# Shaping a nanobody against a DUF86 protein

The surface covered by this nanobody is mostly helical, with acidic side chains and glutamines surrounding a few leucines. It belongs to a DUF86 domain-containing protein from Cytophagales.

Target sequence: MKKHLGNEARLRHILEAIDYIQEFSTGKTKKDLYEEPIYRFAIERQLEIIGEAANALSEDLTTKYPADWRKIVAFRNFIVHEYFGVDLELVWDIIANKIQPLQQTVLFILDSEFTG

Starting nanobody: QVQLQESGGGLVQPGSSLRLSCAASGFNFKYRHMHWVRQAPGKGPEWVSIIRGIRGTTNYATSVKGRFSISRDNPSKTLYLQMNSLRPEDSAVYYCARLKNGYDSTGPSAFGLFYRGQGTQVTVSS

Predicted structure:
């Protein structure tokens, strides 16, 4: 079993995507998410990146550091459909309430596993 | 444990340059946003600059923009502040700072939100 191979890179990708989400969301409201397609598409892309990176984390790491990993992996499912809307209430909840706790978890893992 | 140690301060004339350094340890430096904060005698803390941990982007307080440059060297875990065109109003103790983990401090001051070092004194006088 390949321990930690690629885990730091995947955690870094999560952090970078969170950083973009926080930057893009500065000065924004929920109304902006509904009304600004460019903002909405940028957020959804970053959530997809987070979900894919989380999905690629090793089972050993996700077992050692409990979080709602299944829900985080599901972030990759927020894509724009021509025929279906994205659940923007859920997307806003993620931006407002879930991104900061995830950031702190990832930083804690990095401090614990990858100092140096 | 988080440790931050500033150096490079001194007494200089107006218009001079100084470069401050901050040695960091006890955390994953390269992923953390790092800040400079300063405090003049009898005044509250003033935020000076940030450099982001992931993307390396920077921002500055209006009072120093164009004159100061923040940088970092992740392998040596060192934060820098290049201060050019120094003015008497830049005189302060300068602190290297990192925000505490995810929960904002309930403390009464901006320093309650940061880990910081002991500071380094910069004095600009003719």
């Amino acid at each position: 079993m390949k321990k930690h191979l690629g885990n730091e890179a995947r955690l870094r990708h999560i952090l970078e995507a969170i950083d973009y989400i926080q930057e893009f969301s500065t000065g924004k409201t929920k109304k902006d998410l509904y009304e600004e397609p460019i903002y909405r598409f940028a957020i959804e892309r970053q959530l997809e990146i987070i979900g894919e990176a989380a999905n690629a984390l090793s089972e050993d790491l996700t077992t050692k550091y409990p979080a709602d990993w299944r829900k985080i992996v599901a972030f990759r499912n927020f894509i724009v459909h021509e025929y279906f809307g994205v659940d923007l209430e859920l997307v806003w909840d993620i931006i407002a309430n879930k991104i900061q706790p995830l950031q702190q978890t990832v930083l804690f893992i990095l401090d614990s596993e990858f100092t140096g | 444990q988080v440790q931050l140690q500033e150096s490079g301060g001194g007494l200089v004339q107006p218009g001079s340059s100084l470069r401050l350094s901050c040695a960091a340890s006890g955390f994953n430096f390269k992923y953390r946003h790092m800040h400079w904060v300063r405090q003049a005698p009898g005044k509250g803390p003033e935020w000076v600059s940030i450099i982001r941990g992931i993307r390396g982007t920077t921002n500055y307080a209006t009072s120093v923009k164009g004159r100061f440059s923040i940088s970092r060297d992740n392998p040596s875990k060192t934060l820098y502040l290049q201060m050019n065109s120094l003015r008497p109003e830049d005189s302060a103790v300068y602190y290297c700072a990192r925000l505490k983990n995810g929960y904002d401090s309930t403390g009464p001051s901006a320093f309650g939100l940061f880990y910081r070092g002991q500071g380094t004194q910069v004095t600009v006088s003719s």

All structures and binding outcomes here are computed predictions, not laboratory measurements. Each variant modifies the parent sequence, meaning the best design so far. Numbering is sequential along each chain, with no antibody scheme, and CDR1 to CDR3 are the nanobody's binding loops.

## 1. G53S

Q: The binder's Gly53, in CDR2, has no steady target contact. What does G53S do?

A: Predicted binding is stronger, and this variant becomes the parent sequence. Ser53 has no steady contact either, so contacts don't explain the gain.

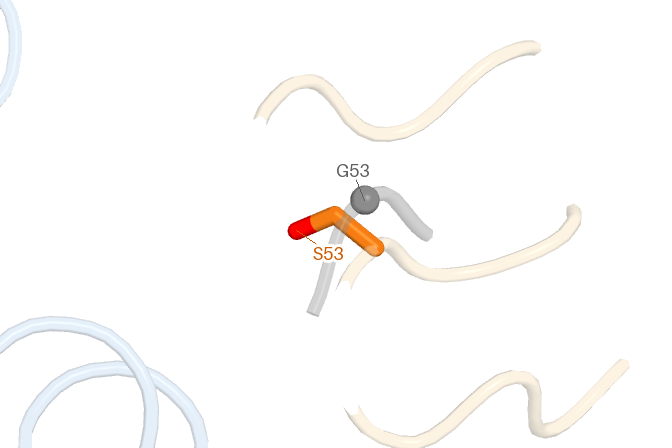
G53S, old in gray and new in orange, with no target residue (blue in other close-ups) near enough to draw. The close-ups each come from a single predicted structure, whose polar contacts are dashed; only those that persist from model to model count as bonds in the text.

## 2. Y31I and R55N

Q: In CDR1, Tyr31 hydrogen-bonds to target Glu8 and rests against Glu8, Arg12, Leu15 and Leu110. In CDR2, Arg55 lies along target Glu16 and Tyr20 and forms salt bridges with Asp19 and Glu23. How do Y31I and R55N fare?

A: Predicted binding is far weaker, with no reliable binding pose. Losing the aromatic ring, the positive charge or both could be responsible.

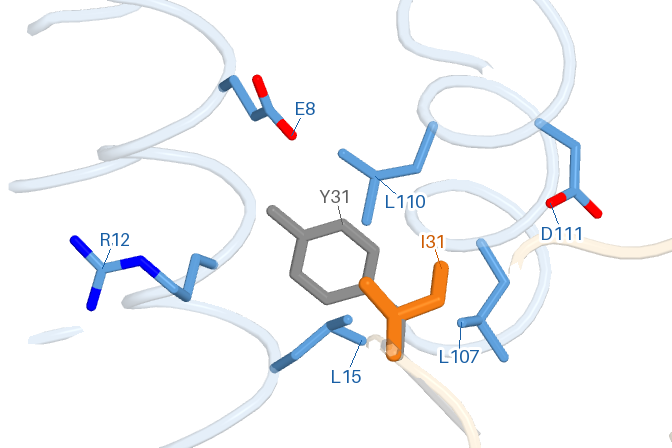
Y31I with target Glu8, Arg12, Leu15 and Leu110.

## 3. Y31V, R32Y and R55K

Q: CDR1's Arg32 touches target Leu107 and pairs with Asp111. What if R32Y joins Y31V and R55K, at the two positions just described?

A: The variant's predicted binding is much weaker, and its placement is uncertain. Keeping a positive charge at position 55 is not enough in this combination.

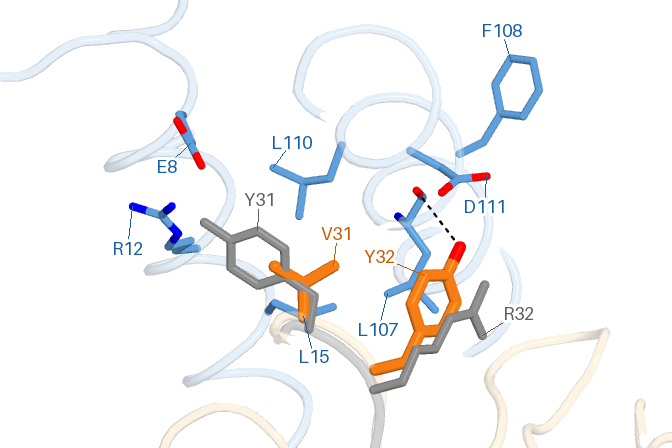
Y31V and R32Y with target Glu8, Leu15, Leu107 and Asp111.

## 4. R55H, N101D and Y103T

Q: In CDR3, Asn101 grazes target Gln104, while Tyr103 brushes target Gln100 and Gln103. What comes of N101D and Y103T, plus R55H at the salt-bridging arginine?

A: Much weaker predicted binding, with no convincing pose. Histidine is mostly neutral, so lost salt bridges are a plausible cause, though the other substitutions may contribute.

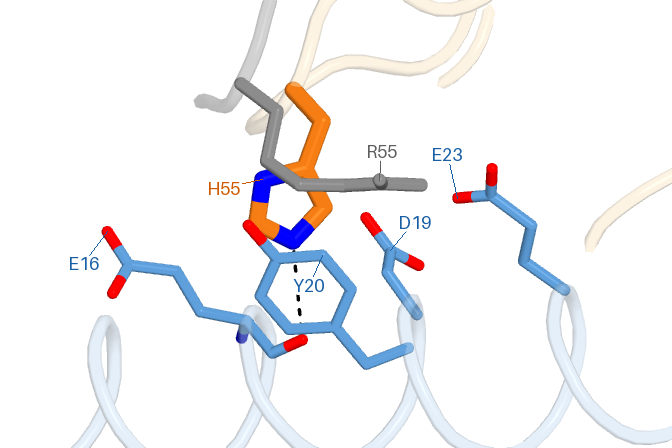
R55H with target Glu16, Asp19, Tyr20 and Glu23.

## 5. N28S and R32T

Q: CDR1's Asn28 hydrogen-bonds to the backbone of target Phe114, and its Arg32 meets target Leu107 and Asp111. What do N28S and R32T do?

A: They leave predicted binding far weaker and the pose unresolved. Either shorter side chain may fail to reach its partners.

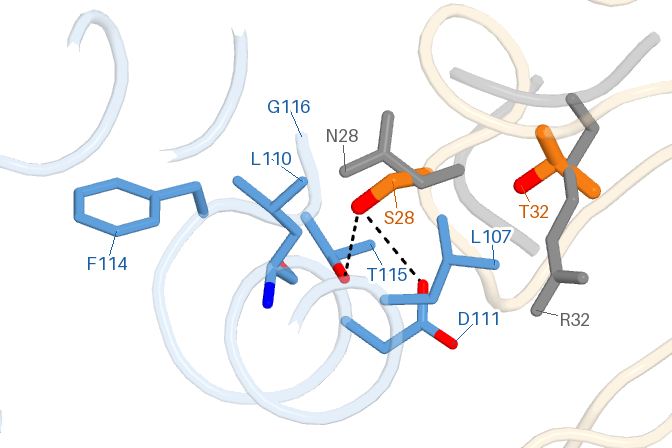
N28S and R32T with target Leu107, Asp111 and Phe114.

## 6. Y31M

Q: The binder's Tyr31 meets target Glu8, Arg12, Leu15 and Leu110. What happens with Y31M alone?

A: Predicted binding weakens sharply, and no dependable pose emerges. Methionine is hydrophobic but has neither ring nor hydroxyl, suggesting that greasiness alone cannot satisfy this site.

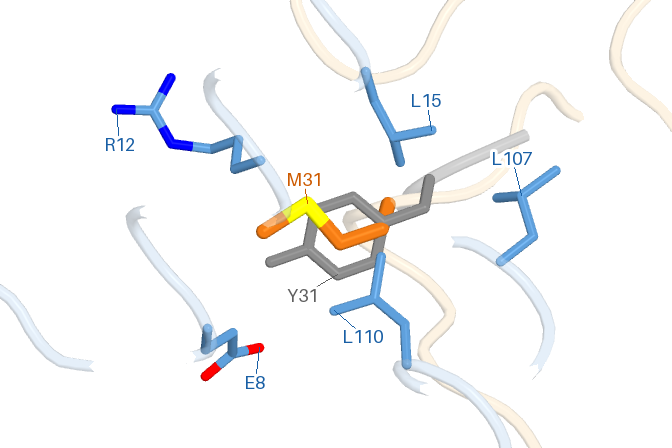
Y31M with target Glu8, Arg12, Leu15 and Leu110.

## 7. Y103G and D104N

Q: The binder's Tyr103 only skims target Gln100 and Gln103, and its Asp104 has no steady partner. How do Y103G and D104N fare?

A: Predicted binding strengthens, and both substitutions enter the parent sequence. Gly103 skims the same glutamines, while Asn104 lightly touches target Gln22, Glu23 and Thr26. Removing a negative charge near an acidic surface may help, as may glycine's flexibility.

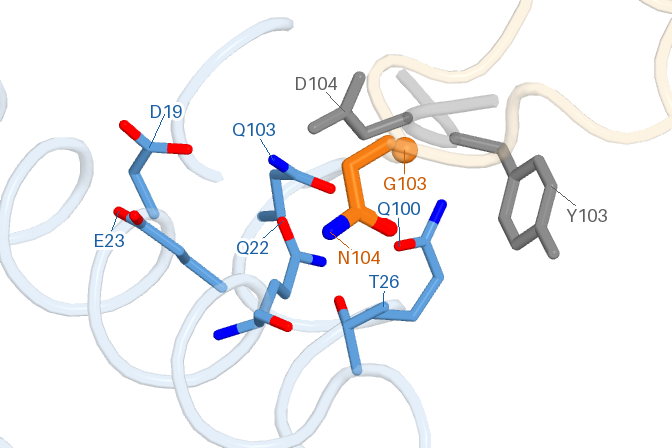
Y103G and D104N with target Gln22, Glu23, Thr26, Gln100 and Gln103.

## 8. Y31H

Q: The binder's Tyr31 combines a hydrogen bond to target Glu8 with packing against the nearby leucines. What does Y31H do?

A: Predicted binding is far weaker, without a trustworthy pose. Histidine is aromatic and can hydrogen-bond, but is probably too short and polar to do both of tyrosine's jobs.

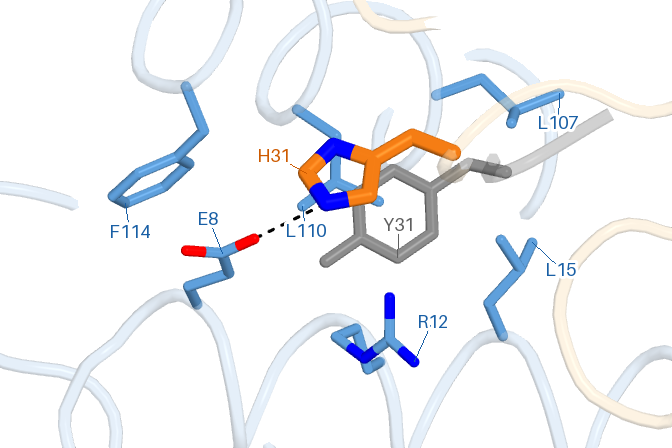
Y31H with target Glu8, Arg12, Leu15 and Leu110.

## 9. K30I, G102Y and N104D

Q: CDR1's Lys30 forms a salt bridge with target Glu8. In CDR3, the Gly102 backbone hydrogen-bonds to target Gln103, and Asn104 brushes target Gln22, Glu23 and Thr26. What follows from K30I, G102Y and N104D?

A: Weaker predicted binding. Ile30 loses the salt bridge, Tyr102 trades the hydrogen bond for packing against target Gln104 and Leu107, and Asp104 grazes only Gln22. The lost bonds or the restored negative charge may outweigh the new packing.

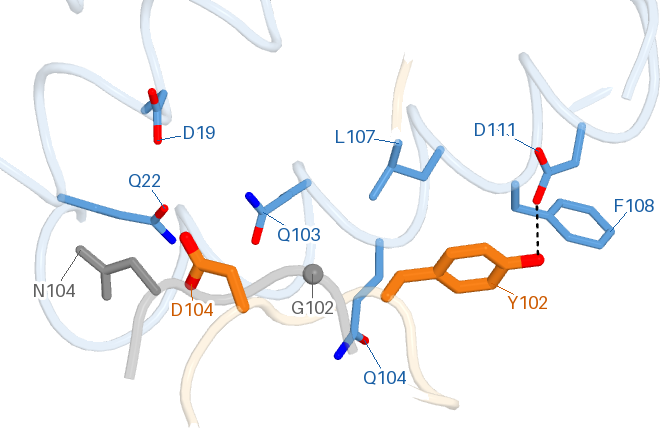
G102Y and N104D with target Gln22, Gln103, Gln104 and Leu107.

## 10. N104Y and F111I

Q: In CDR3, Asn104 lightly meets target Gln22, Glu23 and Thr26, while Phe111 has no lasting contact. What about N104Y with F111I?

A: Predicted binding is about the same, so the parent sequence stays. Tyr104 just reaches Gln22 and Thr26, and Ile111 finds no steady partner, so neither seems to add much.

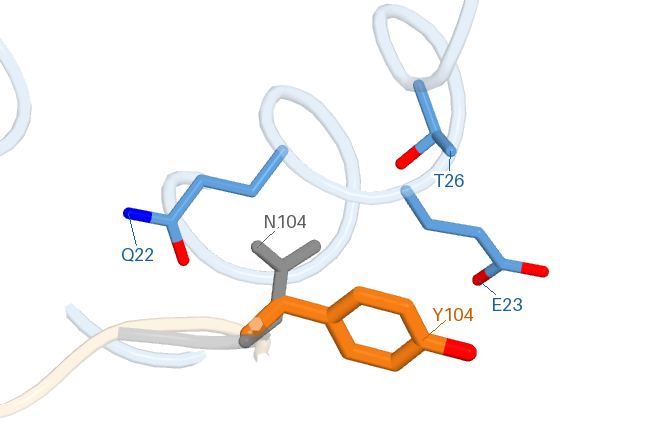
N104Y with target Gln22, Glu23 and Thr26.

## 11. I54Q

Q: CDR2's Ile54 nestles against target Arg12, Leu15 and Glu16. How does I54Q fare?

A: This substitution makes predicted binding much weaker. Gln54 keeps Arg12 and Glu16 but loses Leu15, and the binder's Arg55 stops packing against target Asp19. A polar amide probably covers the leucine poorly.

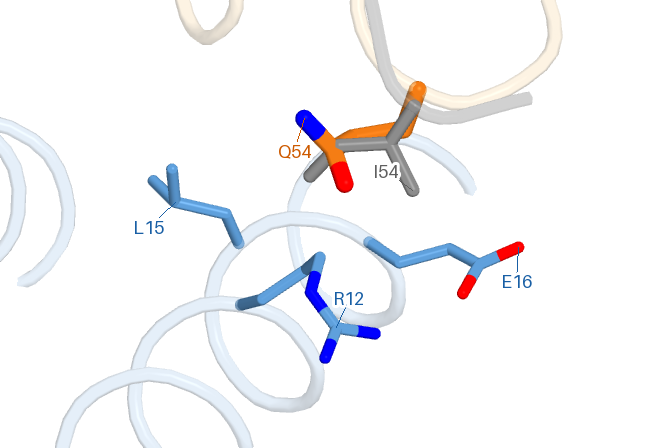
I54Q with target Arg12, Leu15 and Glu16.

## 12. I54K, G102P and G103S

Q: The binder's Ile54 covers target Leu15, its Gly102 hydrogen-bonds to target Gln103, and its Gly103 skims target Gln100 and Gln103. What do I54K, G102P and G103S do?

A: Predicted binding is far weaker, and the nanobody cannot be placed reliably. Lysine brings charge to a hydrophobic contact and proline restricts the backbone, but no single cause is isolated.

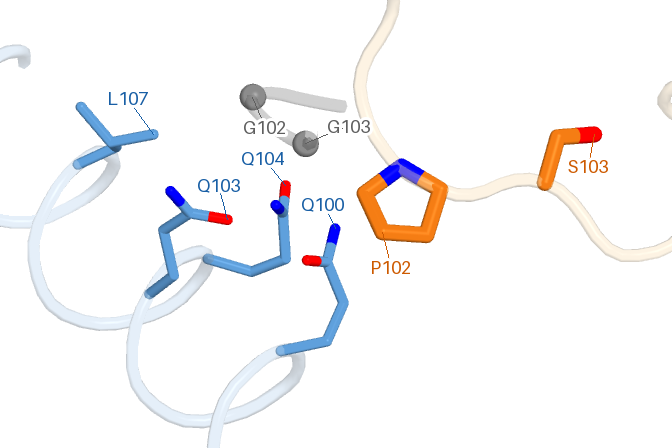
G102P and G103S with target Gln100, Gln103, Gln104 and Leu107.

## 13. K30Q

Q: The binder's Lys30 pairs with target Glu8. What is the effect of K30Q?

A: Predicted binding hardly changes, and the substitution is not kept. Gln30 only grazes Glu8, and the binder's Tyr31 stops packing there, while its Asn101 settles against target Gln104. The salt bridge appears dispensable, or its loss is offset.

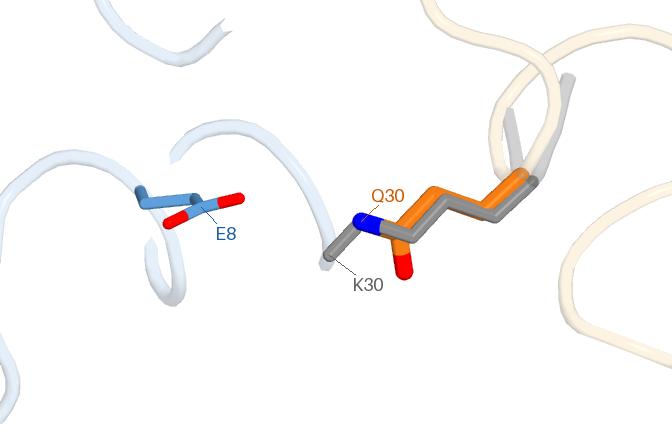
K30Q with target Glu8.

## 14. G56D, T106Y and F111P

Q: Gly56 in CDR2 and Thr106 and Phe111 in CDR3 all lack steady target contacts. What happens with G56D, T106Y and F111P?

A: Predicted binding stays roughly level, and the parent sequence stands. Tyr106 leans on target Thr26, and the binder's Asn104 gains a backbone hydrogen bond to target Gln103, while Asp56 and Pro111 remain unengaged. The additions may be minor or balanced by other costs.

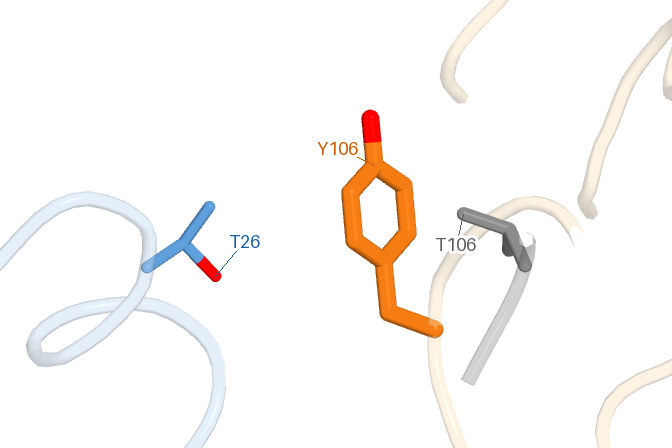
T106Y with target Thr26, the old binder laid onto the new pose.

## 15. R32H, A110V and F114A

Q: In the current parent sequence, Arg32 rests on target Leu107 without its earlier salt bridge. CDR3's Ala110 and Phe114 have no steady target contacts. How do R32H, A110V and F114A fare?

A: Predicted binding is stronger, and all three are carried forward. His32 keeps Leu107 and adds packing and a hydrogen bond with target Asp111, which the binder's Asn28 now also presses against. The compact ring may fit better, although Val110 and Ala114, still without steady contacts, could help indirectly.

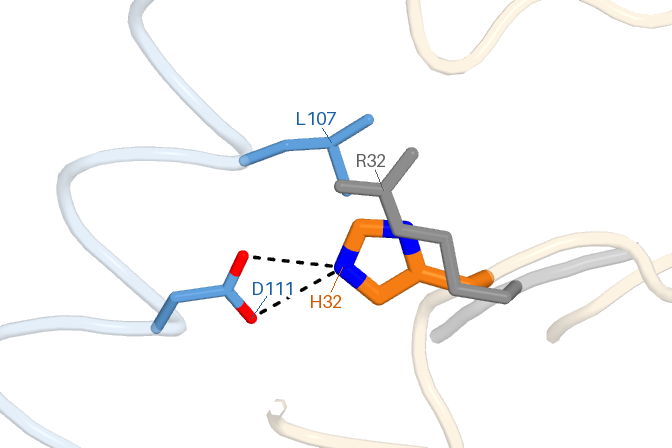
R32H with target Leu107 and Asp111.

## 16. I54R and G103R

Q: The binder's Ile54 sits against target Arg12, Leu15 and Glu16, and its Gly103 brushes target Gln100 and Gln103. What do I54R and G103R bring?

A: Far weaker predicted binding. Arg54 leaves Arg12 and forms a salt bridge with target Asp19, while Arg103 packs and hydrogen-bonds with Gln100. Meanwhile, the binder's Arg52 loses its own bridge to Asp19, and its His32 and Arg55 lose packing against target Asp111 and Glu16, respectively. Arg54 may be competing for an acid that already has partners.

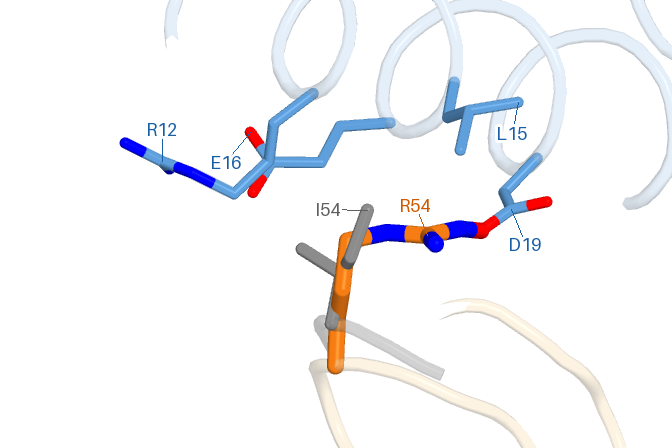
I54R with target Arg12, Leu15, Glu16 and Asp19.

## What this target wants

The best design is variant 15, carrying R32H, G53S, Y103G, D104N, A110V and F114A. Its predicted binding is far stronger than the starting nanobody's, and its interface is modelled with confidence.

Final sequence: QVQLQESGGGLVQPGSSLRLSCAASGFNFKYHHMHWVRQAPGKGPEWVSIIRSIRGTTNYATSVKGRFSISRDNPSKTLYLQMNSLRPEDSAVYYCARLKNGGNSTGPSVFGLAYRGQGTQVTVSS

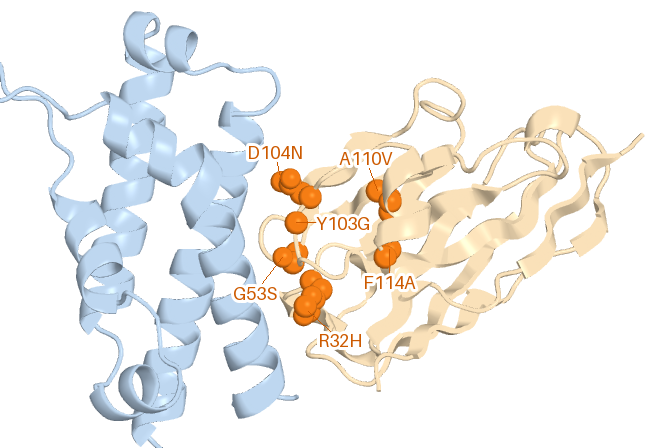
The final complex, with the target pale blue, the binder pale orange and side chains that differ from the start as orange spheres.

In CDR1, the predictions favor tyrosine at position 31, covering target Leu15 and Leu110 while hydrogen-bonding to Glu8. Beside it, they favor hydrogen-bonding side chains, Asn28 and His32, around target Asp111.

In CDR2, they favor hydrophobic Ile54 over target Leu15, flanked by positive Arg52 and Arg55 facing the acidic patch of target Asp19 and Glu23.

In CDR3, they favor small or neutral residues. The final Asn101 and Gly102 backbones hydrogen-bond to target Gln100 and Gln103, respectively, and Asn104 joins CDR1's His33 in hydrogen-bonding to target Asp19.

The clearest things to avoid are replacing Tyr31 and making position 54 polar or charged. Replacing Arg55 or Gly102 also looks risky, though both were changed only alongside other substitutions. New contacts need not strengthen predicted binding, especially when they displace existing ones.